# A minibinder against Streptomyces deoxyxylulose-5-phosphate synthase

The target is deoxyxylulose-5-phosphate synthase from Streptomyces, or possibly one domain of it.

Target sequence: MPGIRSTHFVCPPCRTALKRPVGQPGPPPPCAHCGHPMTDAGPQLAVPPRRDADGWAALAAVLEAGLRFPAIGCEADGPGYRPRTMREVKERRTAAHRTGRPVAEMLATRDPWDEDGPAHPPS

Starting binder sequence: DVQYVERDGKTYTYTLVNADEESKKEWDELFEKYKDNGYDDAFFEELDEFIDRIAEKGIDVQYIPD

Folding the sequences together gives this model.
């Protein structure tokens, strides 16, 4: 059921977010701080606290890879796994380089040690 | 035009930007309605309805978790 749902537009350099209705036509809103167009990250994003520089850097990396946070029902099970720290991002970038798999695929992987994935990095 | 929501041990700051008098009143009434009983799923559903109503007016809800 398409209920009234909001999505999160974010500006990672400024660590700001705003909410707008999903499916609203027109261009993305500009960031009030820097003027650049904000990114529609999706309804399922848990926006990091502004003071969480690591969380915002991880979010930026996820969005740069083309990943988003869609509602459950728009994709099979919503967004699935997404890294929330740069440690998680770096582990998956390393795994992507070791296996030759796309970075975007590895960033969306909860367990890089699956049967078809790269070896699990040592703790 | 600034409201605070406490959930899961975190405080979320919501700011109503470019609001007219009517939208500001609806905004205040919305948060007042839930302040004593908590900001549950019903609150967020009503918040989404409010955001839909104000979208045509160029009014934005900014959202910054602490």

Nothing here has been assayed: all structures and effects on binding are model predictions.

## Glu49Asp + Pro65Ile

Applied to the starting binder, Glu49Asp + Pro65Ile is predicted to stabilize the complex greatly. In the binder's second helix, Glu49 only grazes target Ile4, whereas the shorter Asp49 forms a salt bridge with target Arg5. In the third strand, Ile65 keeps proline's packing against target Val47 and Pro49 and its backbone hydrogen bond with Arg50, but gives up Pro48. Binder Gln62 and Ile64 also gain contacts, suggesting a better-seated strand, though neither swap can be credited alone. This candidate becomes the template, the best design so far, on which further swaps are made and judged.

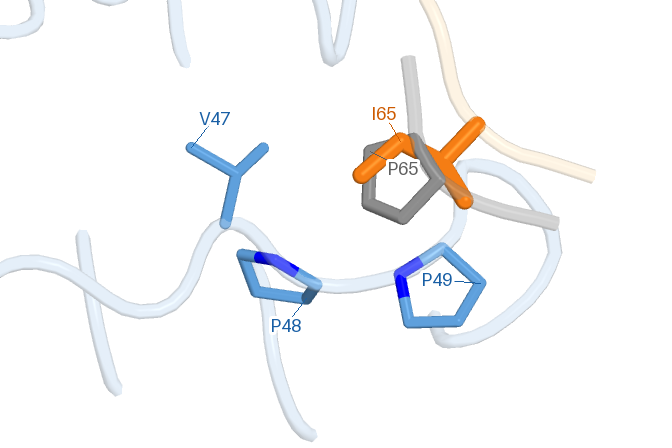
Pro65Ile beside target Val47, Pro48 and Pro49, with the old side chain gray, the new one orange and target residues blue. Dashes in these pictures mark polar contacts in a single prediction; the text goes by what most predictions agree on, which may be fewer bonds.

## Val17Ile + Ala55Val

With Val17Ile + Ala55Val, predicted affinity decreases sharply. Position 17, in the binder's second strand, loses its faint touch on target Ala32. In the loop after the second helix, Val55 adds target Lys19 to alanine's contact with Pro21. However, binder Ile51 loses target Arg20 and Pro21, and binder Asp48 loses its salt bridge with Lys19. The branched valine may push the helix off this patch.

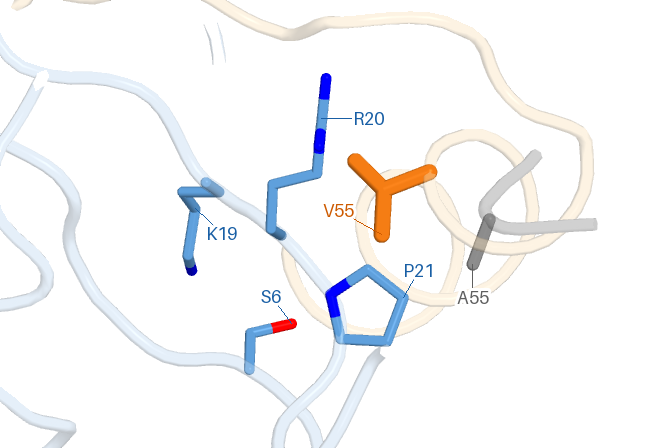
Ala55Val near target Lys19, Arg20 and Pro21, with the old binder laid onto the new pose.

## Asp49Glu + Val61Ile

Computed binding goes down with Asp49Glu + Val61Ile. Restoring glutamate at binder position 49 removes the salt bridge with target Arg5, while Ile61 keeps valine's backbone hydrogen bond with target Lys19 and adds nothing. The lost ion pair is the likelier cause, suggesting that the length of the acid matters as well as its charge.

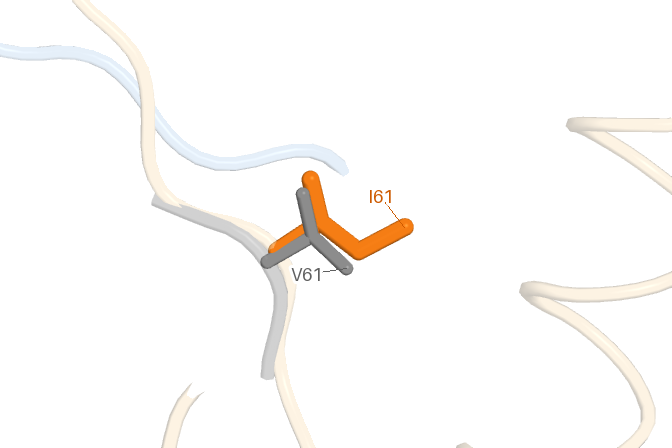
Val61Ile, with no target residue close enough to be drawn.

## Glu45Arg + Ala55Asn

Glu45Arg + Ala55Asn is predicted to impair binding. Binder Glu45, in the second helix, lies at the fringe of target Arg5; its replacement brings a like charge and makes no lasting contact. Asn55 still rests on target Pro21, but binder Ile51 comes away from Lys19, Arg20 and Pro21. That loss may outweigh new packing between binder Val17 and target Ala32.

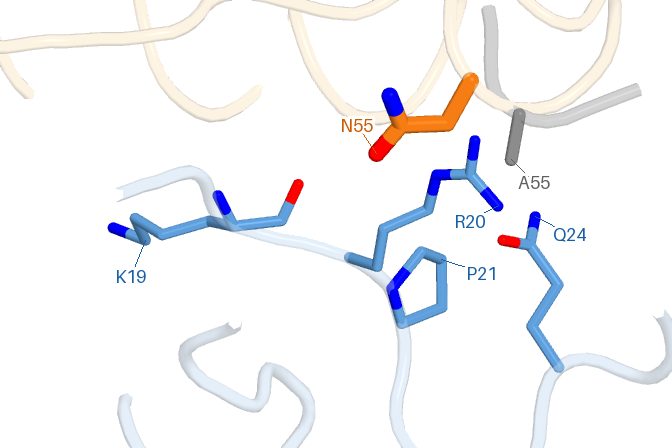
Ala55Asn with target Lys19, Arg20, Pro21 and Gln24.

## Asp60Tyr + Asp66Gln

The pair Asp60Tyr + Asp66Gln is predicted to destabilize the complex. In the binder's third strand, Tyr60 keeps aspartate's packing on target Leu18 but cannot form its salt bridge with Arg20, which binder Ile51 also leaves. Gln66 gains a backbone hydrogen bond to target Arg51, and binder Ala55 one to Gln24. These seem insufficient compensation for removing acids near target arginines.

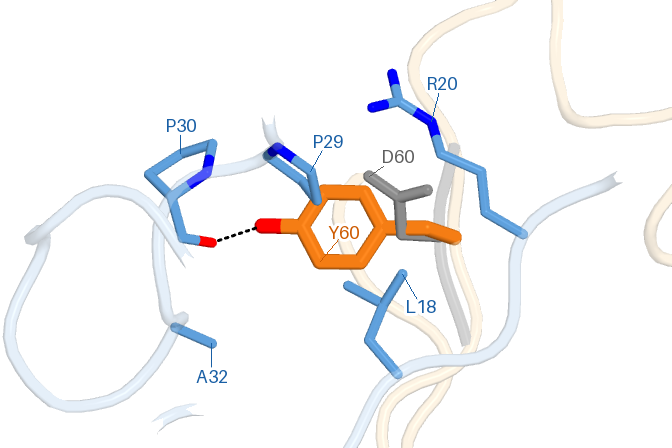
Asp60Tyr among target Leu18, Arg20, Pro29 and Pro30.

## Ala55Gly + Asp60Thr

Predicted affinity decreases steeply for Ala55Gly + Asp60Thr. Lacking alanine's methyl group, Gly55 trades packing on target Pro21 for a backbone hydrogen bond to Gln24. Thr60 retains target Leu18 but forfeits the Arg20 salt bridge, and binder Gln62 loses its hydrogen bond to the target Ala32 backbone. Both swaps remove an interaction, so the cost may be shared.

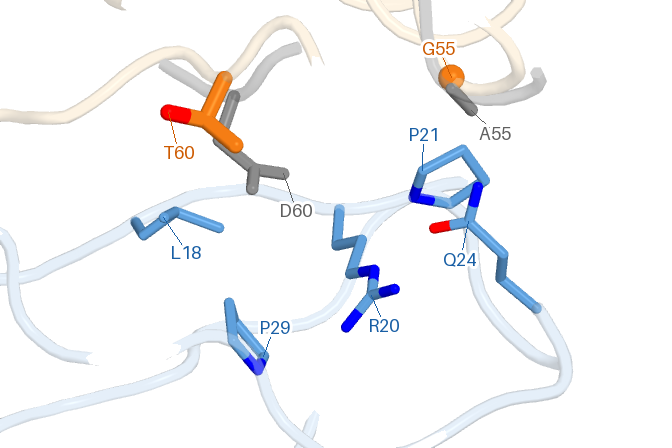
Asp60Thr and Ala55Gly near target Leu18, Arg20, Pro21 and Gln24.

## Glu45Asp + Asp66Glu

Glu45Asp + Asp66Glu leaves computed binding essentially unchanged. Binder position 45 still only brushes target Arg5. At the binder's C-terminus, the longer Glu66 turns a marginal contact into a salt bridge with target Arg50, but an ion pair at a mobile chain end may be worth little. The template stays as it is.

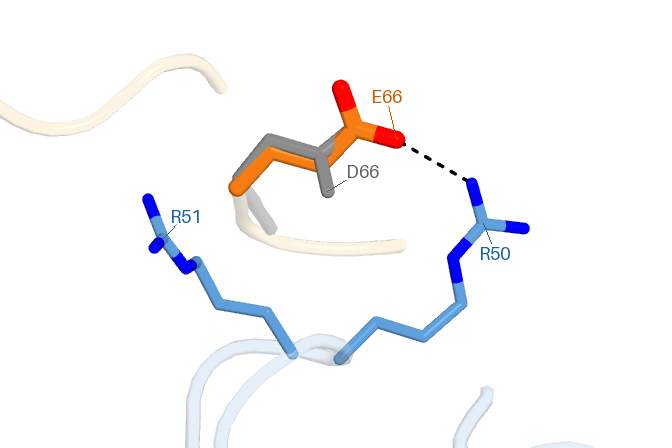
Asp66Glu beside target Arg50 and Arg51.

## Asp48Glu + Asp60Tyr

For Asp48Glu + Asp60Tyr, computed binding goes down. In the binder's second helix, Glu48 preserves the salt bridge with target Lys19, packs against Arg5 and hydrogen-bonds to Ser6. Tyr60 reaches target Pro29 as well as Leu18, but again sacrifices the Arg20 salt bridge. That sacrifice may exceed the gains, although the longer acid could carry its own cost.

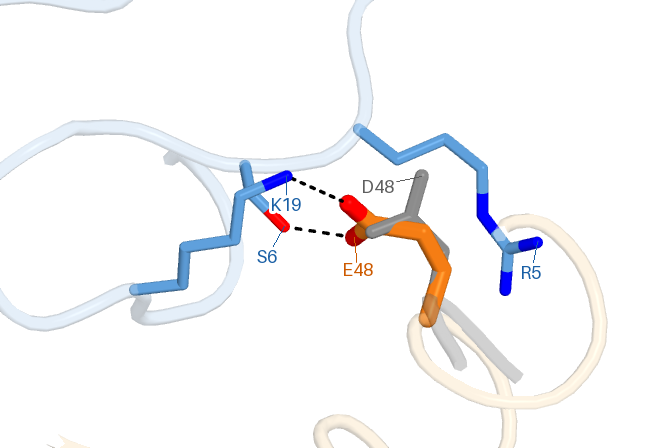
Asp48Glu with target Arg5, Ser6 and Lys19.

## Asp49Lys + Ala55Gly

Asp49Lys + Ala55Gly is predicted to destabilize the complex. Lysine reverses the charge that pairs with target Arg5 and finds no other partner. Gly55 abandons target Pro21 and merely skims Gln24. The binder thus gives up an ion pair and a small nonpolar contact, and either could explain the decline.

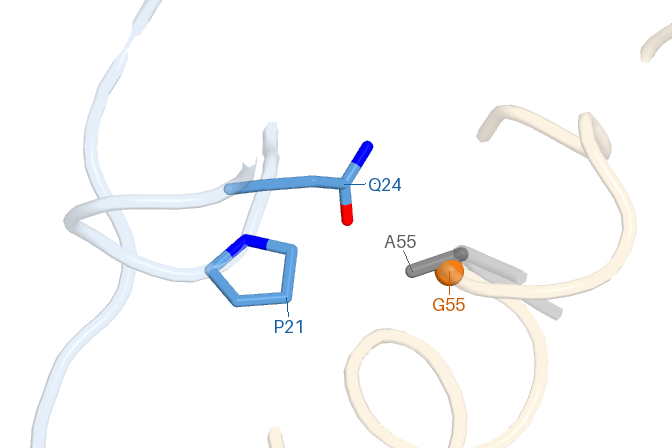
Ala55Gly near target Pro21 and Gln24.

## Gln62Arg + Tyr63Ala

A large decrease in predicted affinity follows Gln62Arg + Tyr63Ala, both in the binder's third strand. Tyr63 hydrogen-bonds to target His8 and spreads over Ala17, Leu18, Lys19 and Val47; alanine retains only Lys19 packing and the backbone pairing with Ala17. Arg62 stays on target Leu18 but loses glutamine's hydrogen bonds to Thr16 and Ala32. Binder Asp48 and Ile64 lose contacts too. Backbone pairing apparently needs support from these side chains.

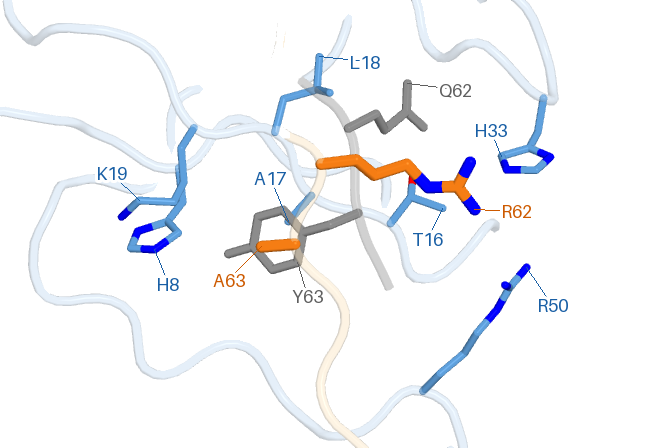
Tyr63Ala and Gln62Arg near target His8, Thr16, Ala17, Leu18 and Lys19.

## Asp60Tyr + Gln62Tyr

Asp60Tyr + Gln62Tyr is predicted to improve binding. Binder Tyr62 gives up glutamine's hydrogen bonds, but packs against target Leu18, Cys31, Ala32 and Met38 and hydrogen-bonds to the Pro30 backbone. Tyr60 exchanges the salt bridge for packing on target Arg20, Pro29 and Pro30, while keeping Leu18. Since earlier candidates with Tyr60 fare worse, the gain plausibly comes from Tyr62 or from both rings covering this largely nonpolar patch together. This candidate is the new template.

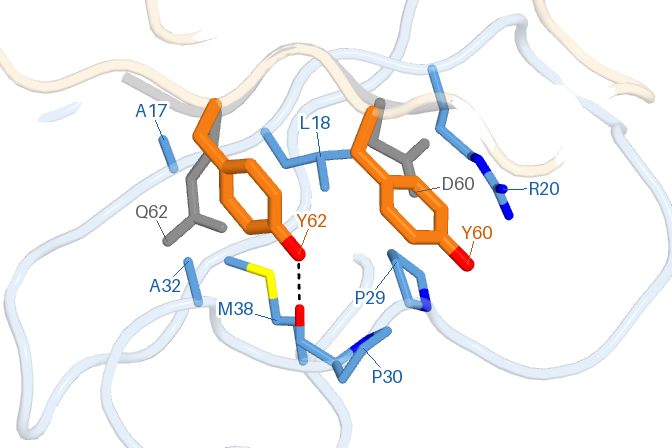
Gln62Tyr and Asp60Tyr among target Leu18, Arg20, Pro29, Pro30, Ala32 and Met38.

## Tyr62Trp + Tyr63Gln

Computed binding goes down drastically with Tyr62Trp + Tyr63Gln. The binder cannot be placed reliably, so its new contacts are unknown. Tryptophan may fit poorly between target Leu18 and Met38, and glutamine lacks the ring that Tyr63 lays against Lys19 and Val47, but both explanations are conjecture.

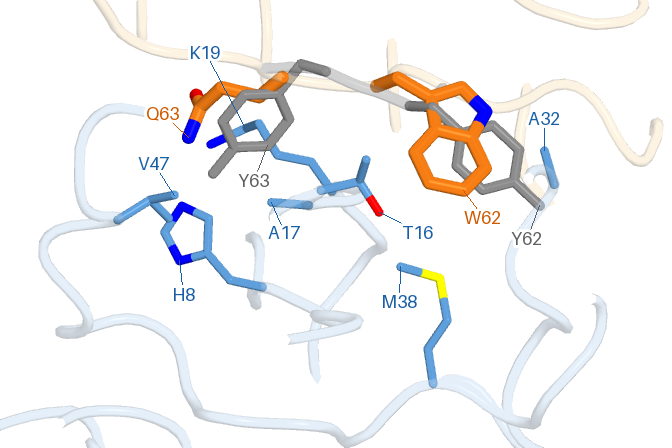
Tyr62Trp and Tyr63Gln near target His8, Lys19, Ala32, Met38 and Val47.

## Tyr62Val + Ile65Ser

The candidate Tyr62Val + Ile65Ser is predicted to impair binding severely. Again no dependable arrangement emerges. Valine is probably too short to span the target patch that Tyr62 covers, and the small, polar serine is a poor substitute for isoleucine against target Val47 and Pro49.

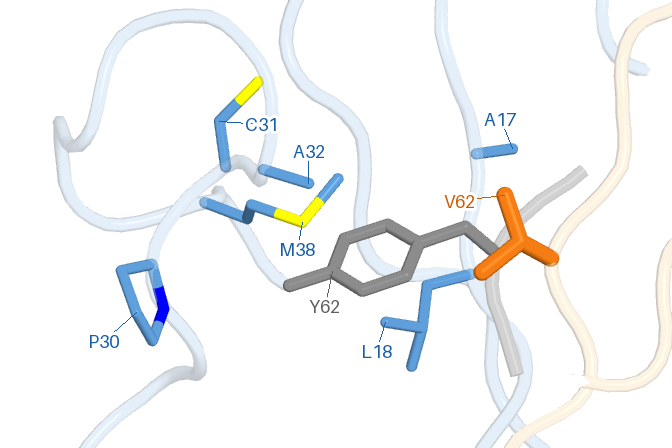
Tyr62Val near target Leu18, Pro30, Cys31, Ala32 and Met38.

## Val61Pro + Tyr62Gln

Val61Pro + Tyr62Gln is predicted to destabilize the complex markedly. Gln62 recovers its hydrogen bonds to target Thr16 and Ala32 but loses the ring's packing on Cys31, Ala32 and Met38, and binder Tyr60 slips off target Pro30. This fits the idea that the tyrosines cooperate. Pro61 keeps the backbone hydrogen bond with target Lys19, though its rigid ring may strain the strand.

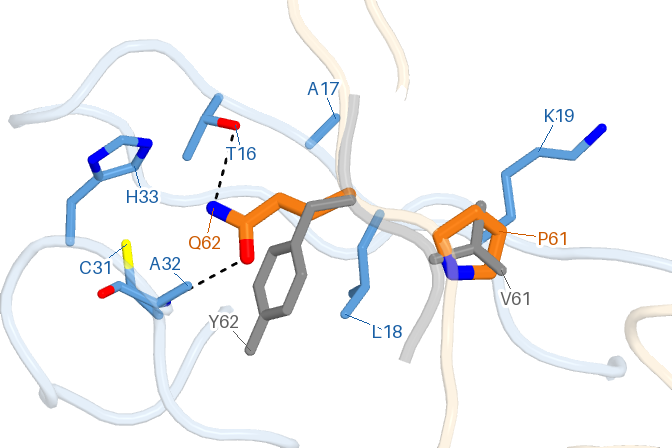
Tyr62Gln and Val61Pro near target Thr16, Leu18, Lys19 and Ala32.

## Glu56Asp + Tyr62Phe

With Glu56Asp + Tyr62Phe, predicted affinity decreases substantially. Binder loop position 56 hardly reaches target Gln24 with either acid. Phe62 packs on the same target residues as tyrosine, but has no hydroxyl for the Pro30 backbone. That hydrogen bond is the only evident loss and so appears important, although an effect of Asp56 cannot be excluded.

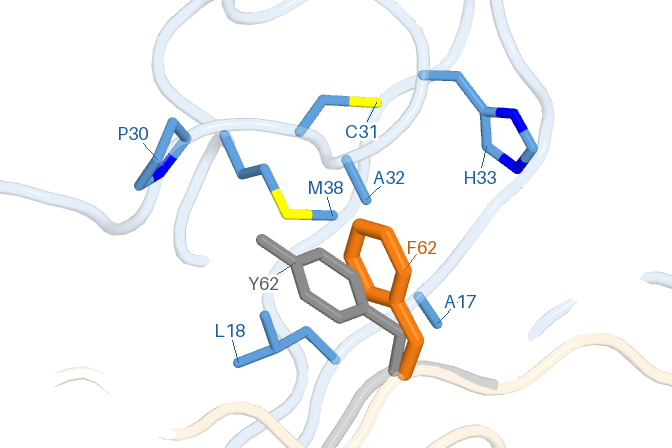
Tyr62Phe among target Leu18, Pro30, Cys31, Ala32 and Met38.

## Val61Phe + Tyr62Met

Val61Phe + Tyr62Met makes computed binding go far down. The binder's position is too uncertain for contacts to be read. Methionine offers neither the ring nor the hydroxyl of Tyr62, and a bulky Phe61 might disturb the strand where it pairs with target Lys19.

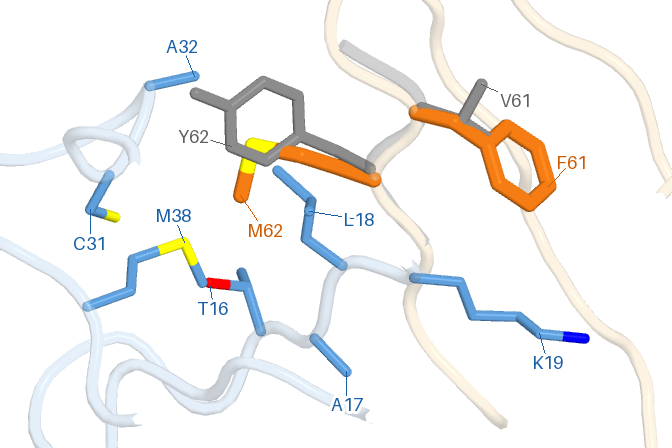
Tyr62Met and Val61Phe near target Leu18, Lys19, Cys31, Ala32 and Met38.

## Asp48Glu + Ala55Tyr

Asp48Glu + Ala55Tyr is predicted to impair binding. In this template Asp48 already engages target Arg5, Ser6 and Lys19, and glutamate simply repeats those contacts. Tyr55 keeps target Pro21 and both packs on and hydrogen-bonds to Gln24, while binder Glu45 gains a salt bridge with Arg5. The contacts do not explain the decline.

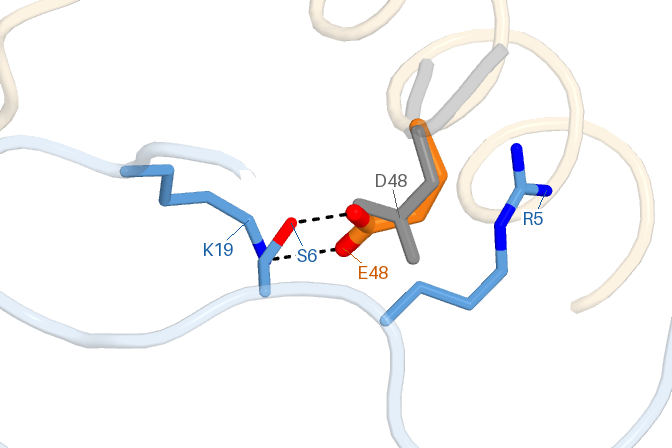
Asp48Glu beside target Arg5, Ser6 and Lys19.

## Lys10Ile + Thr11Tyr

Predicted affinity increases with Lys10Ile + Thr11Tyr. Both positions lie in the binder's second strand, and neither makes lasting contact with the target before or after, so any benefit is presumably indirect. Isoleucine and tyrosine suit β-strands and may steady the fold, and removing lysine trims positive charge from a binder facing basic residues. This candidate becomes the template.

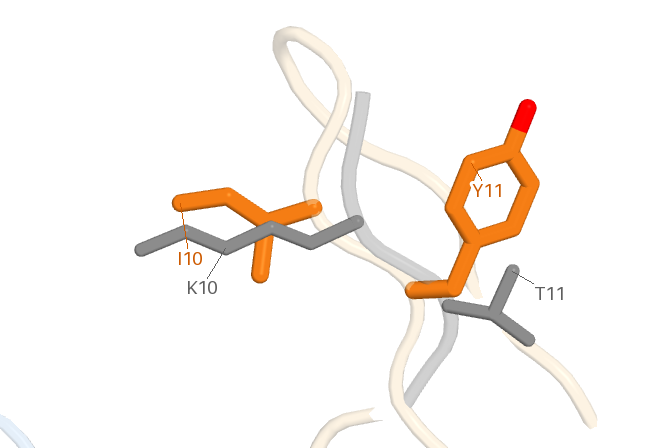
Lys10Ile and Thr11Tyr, with no target residue near enough to be drawn.

## What the predictions favor

The best design carries Lys10Ile + Thr11Tyr + Glu49Asp + Asp60Tyr + Gln62Tyr + Pro65Ile. Its interface is modelled with confidence, and its predicted binding is far stronger than that of the starting binder.

Final binder sequence: DVQYVERDGIYYTYTLVNADEESKKEWDELFEKYKDNGYDDAFFEELDDFIDRIAEKGIYVYYIID

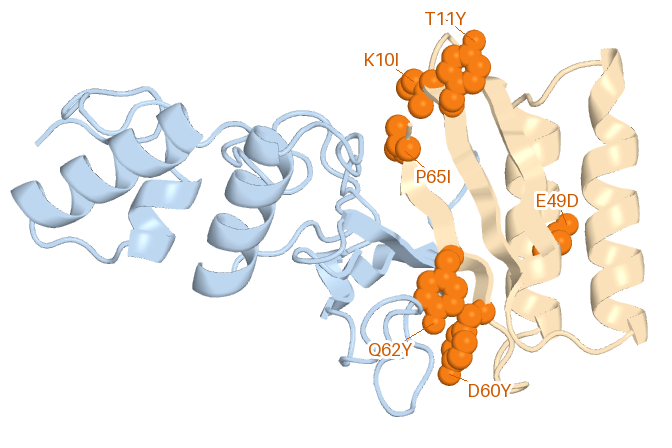
The whole final complex, with the target pale blue, the binder pale orange and side chains that differ from the start as orange spheres.

The predictions favor a binder strand that pairs its backbone with the target: Val61 with Lys19, Tyr63 with Ala17, and Ile65 with Arg50. Position 62 appears most demanding, calling for a tyrosine whose ring covers target Leu18, Cys31, Ala32 and Met38 while its hydroxyl reaches the Pro30 backbone. Binder Tyr60 extends that cover to target Pro29 and Pro30, but is favored only alongside Tyr62; otherwise aspartate, paired with target Arg20, fares better. Binder Tyr63 supplies a ring for target Lys19 and Val47 and a hydrogen bond to His8. Binder Ile64 lies against target Thr16 and Arg50, and the nonpolar Ile65 suits Val47 and Pro49.

On the binder's second helix, short acids are favored: Asp48 for target Lys19 and Ser6, and Asp49 and Asp52 for Arg5. Binder Ile51 packs along target Lys19 to Pro21, and the small Ala55 beside it rests on Pro21.

The predictions argue against replacing Tyr62 or Tyr63, placing positive charge near target Arg5, lengthening Asp48 or Asp49, making position 65 small and polar, and enlarging or removing the side chain of Ala55. Because every candidate pairs its swaps, these preferences are inferences from combined changes.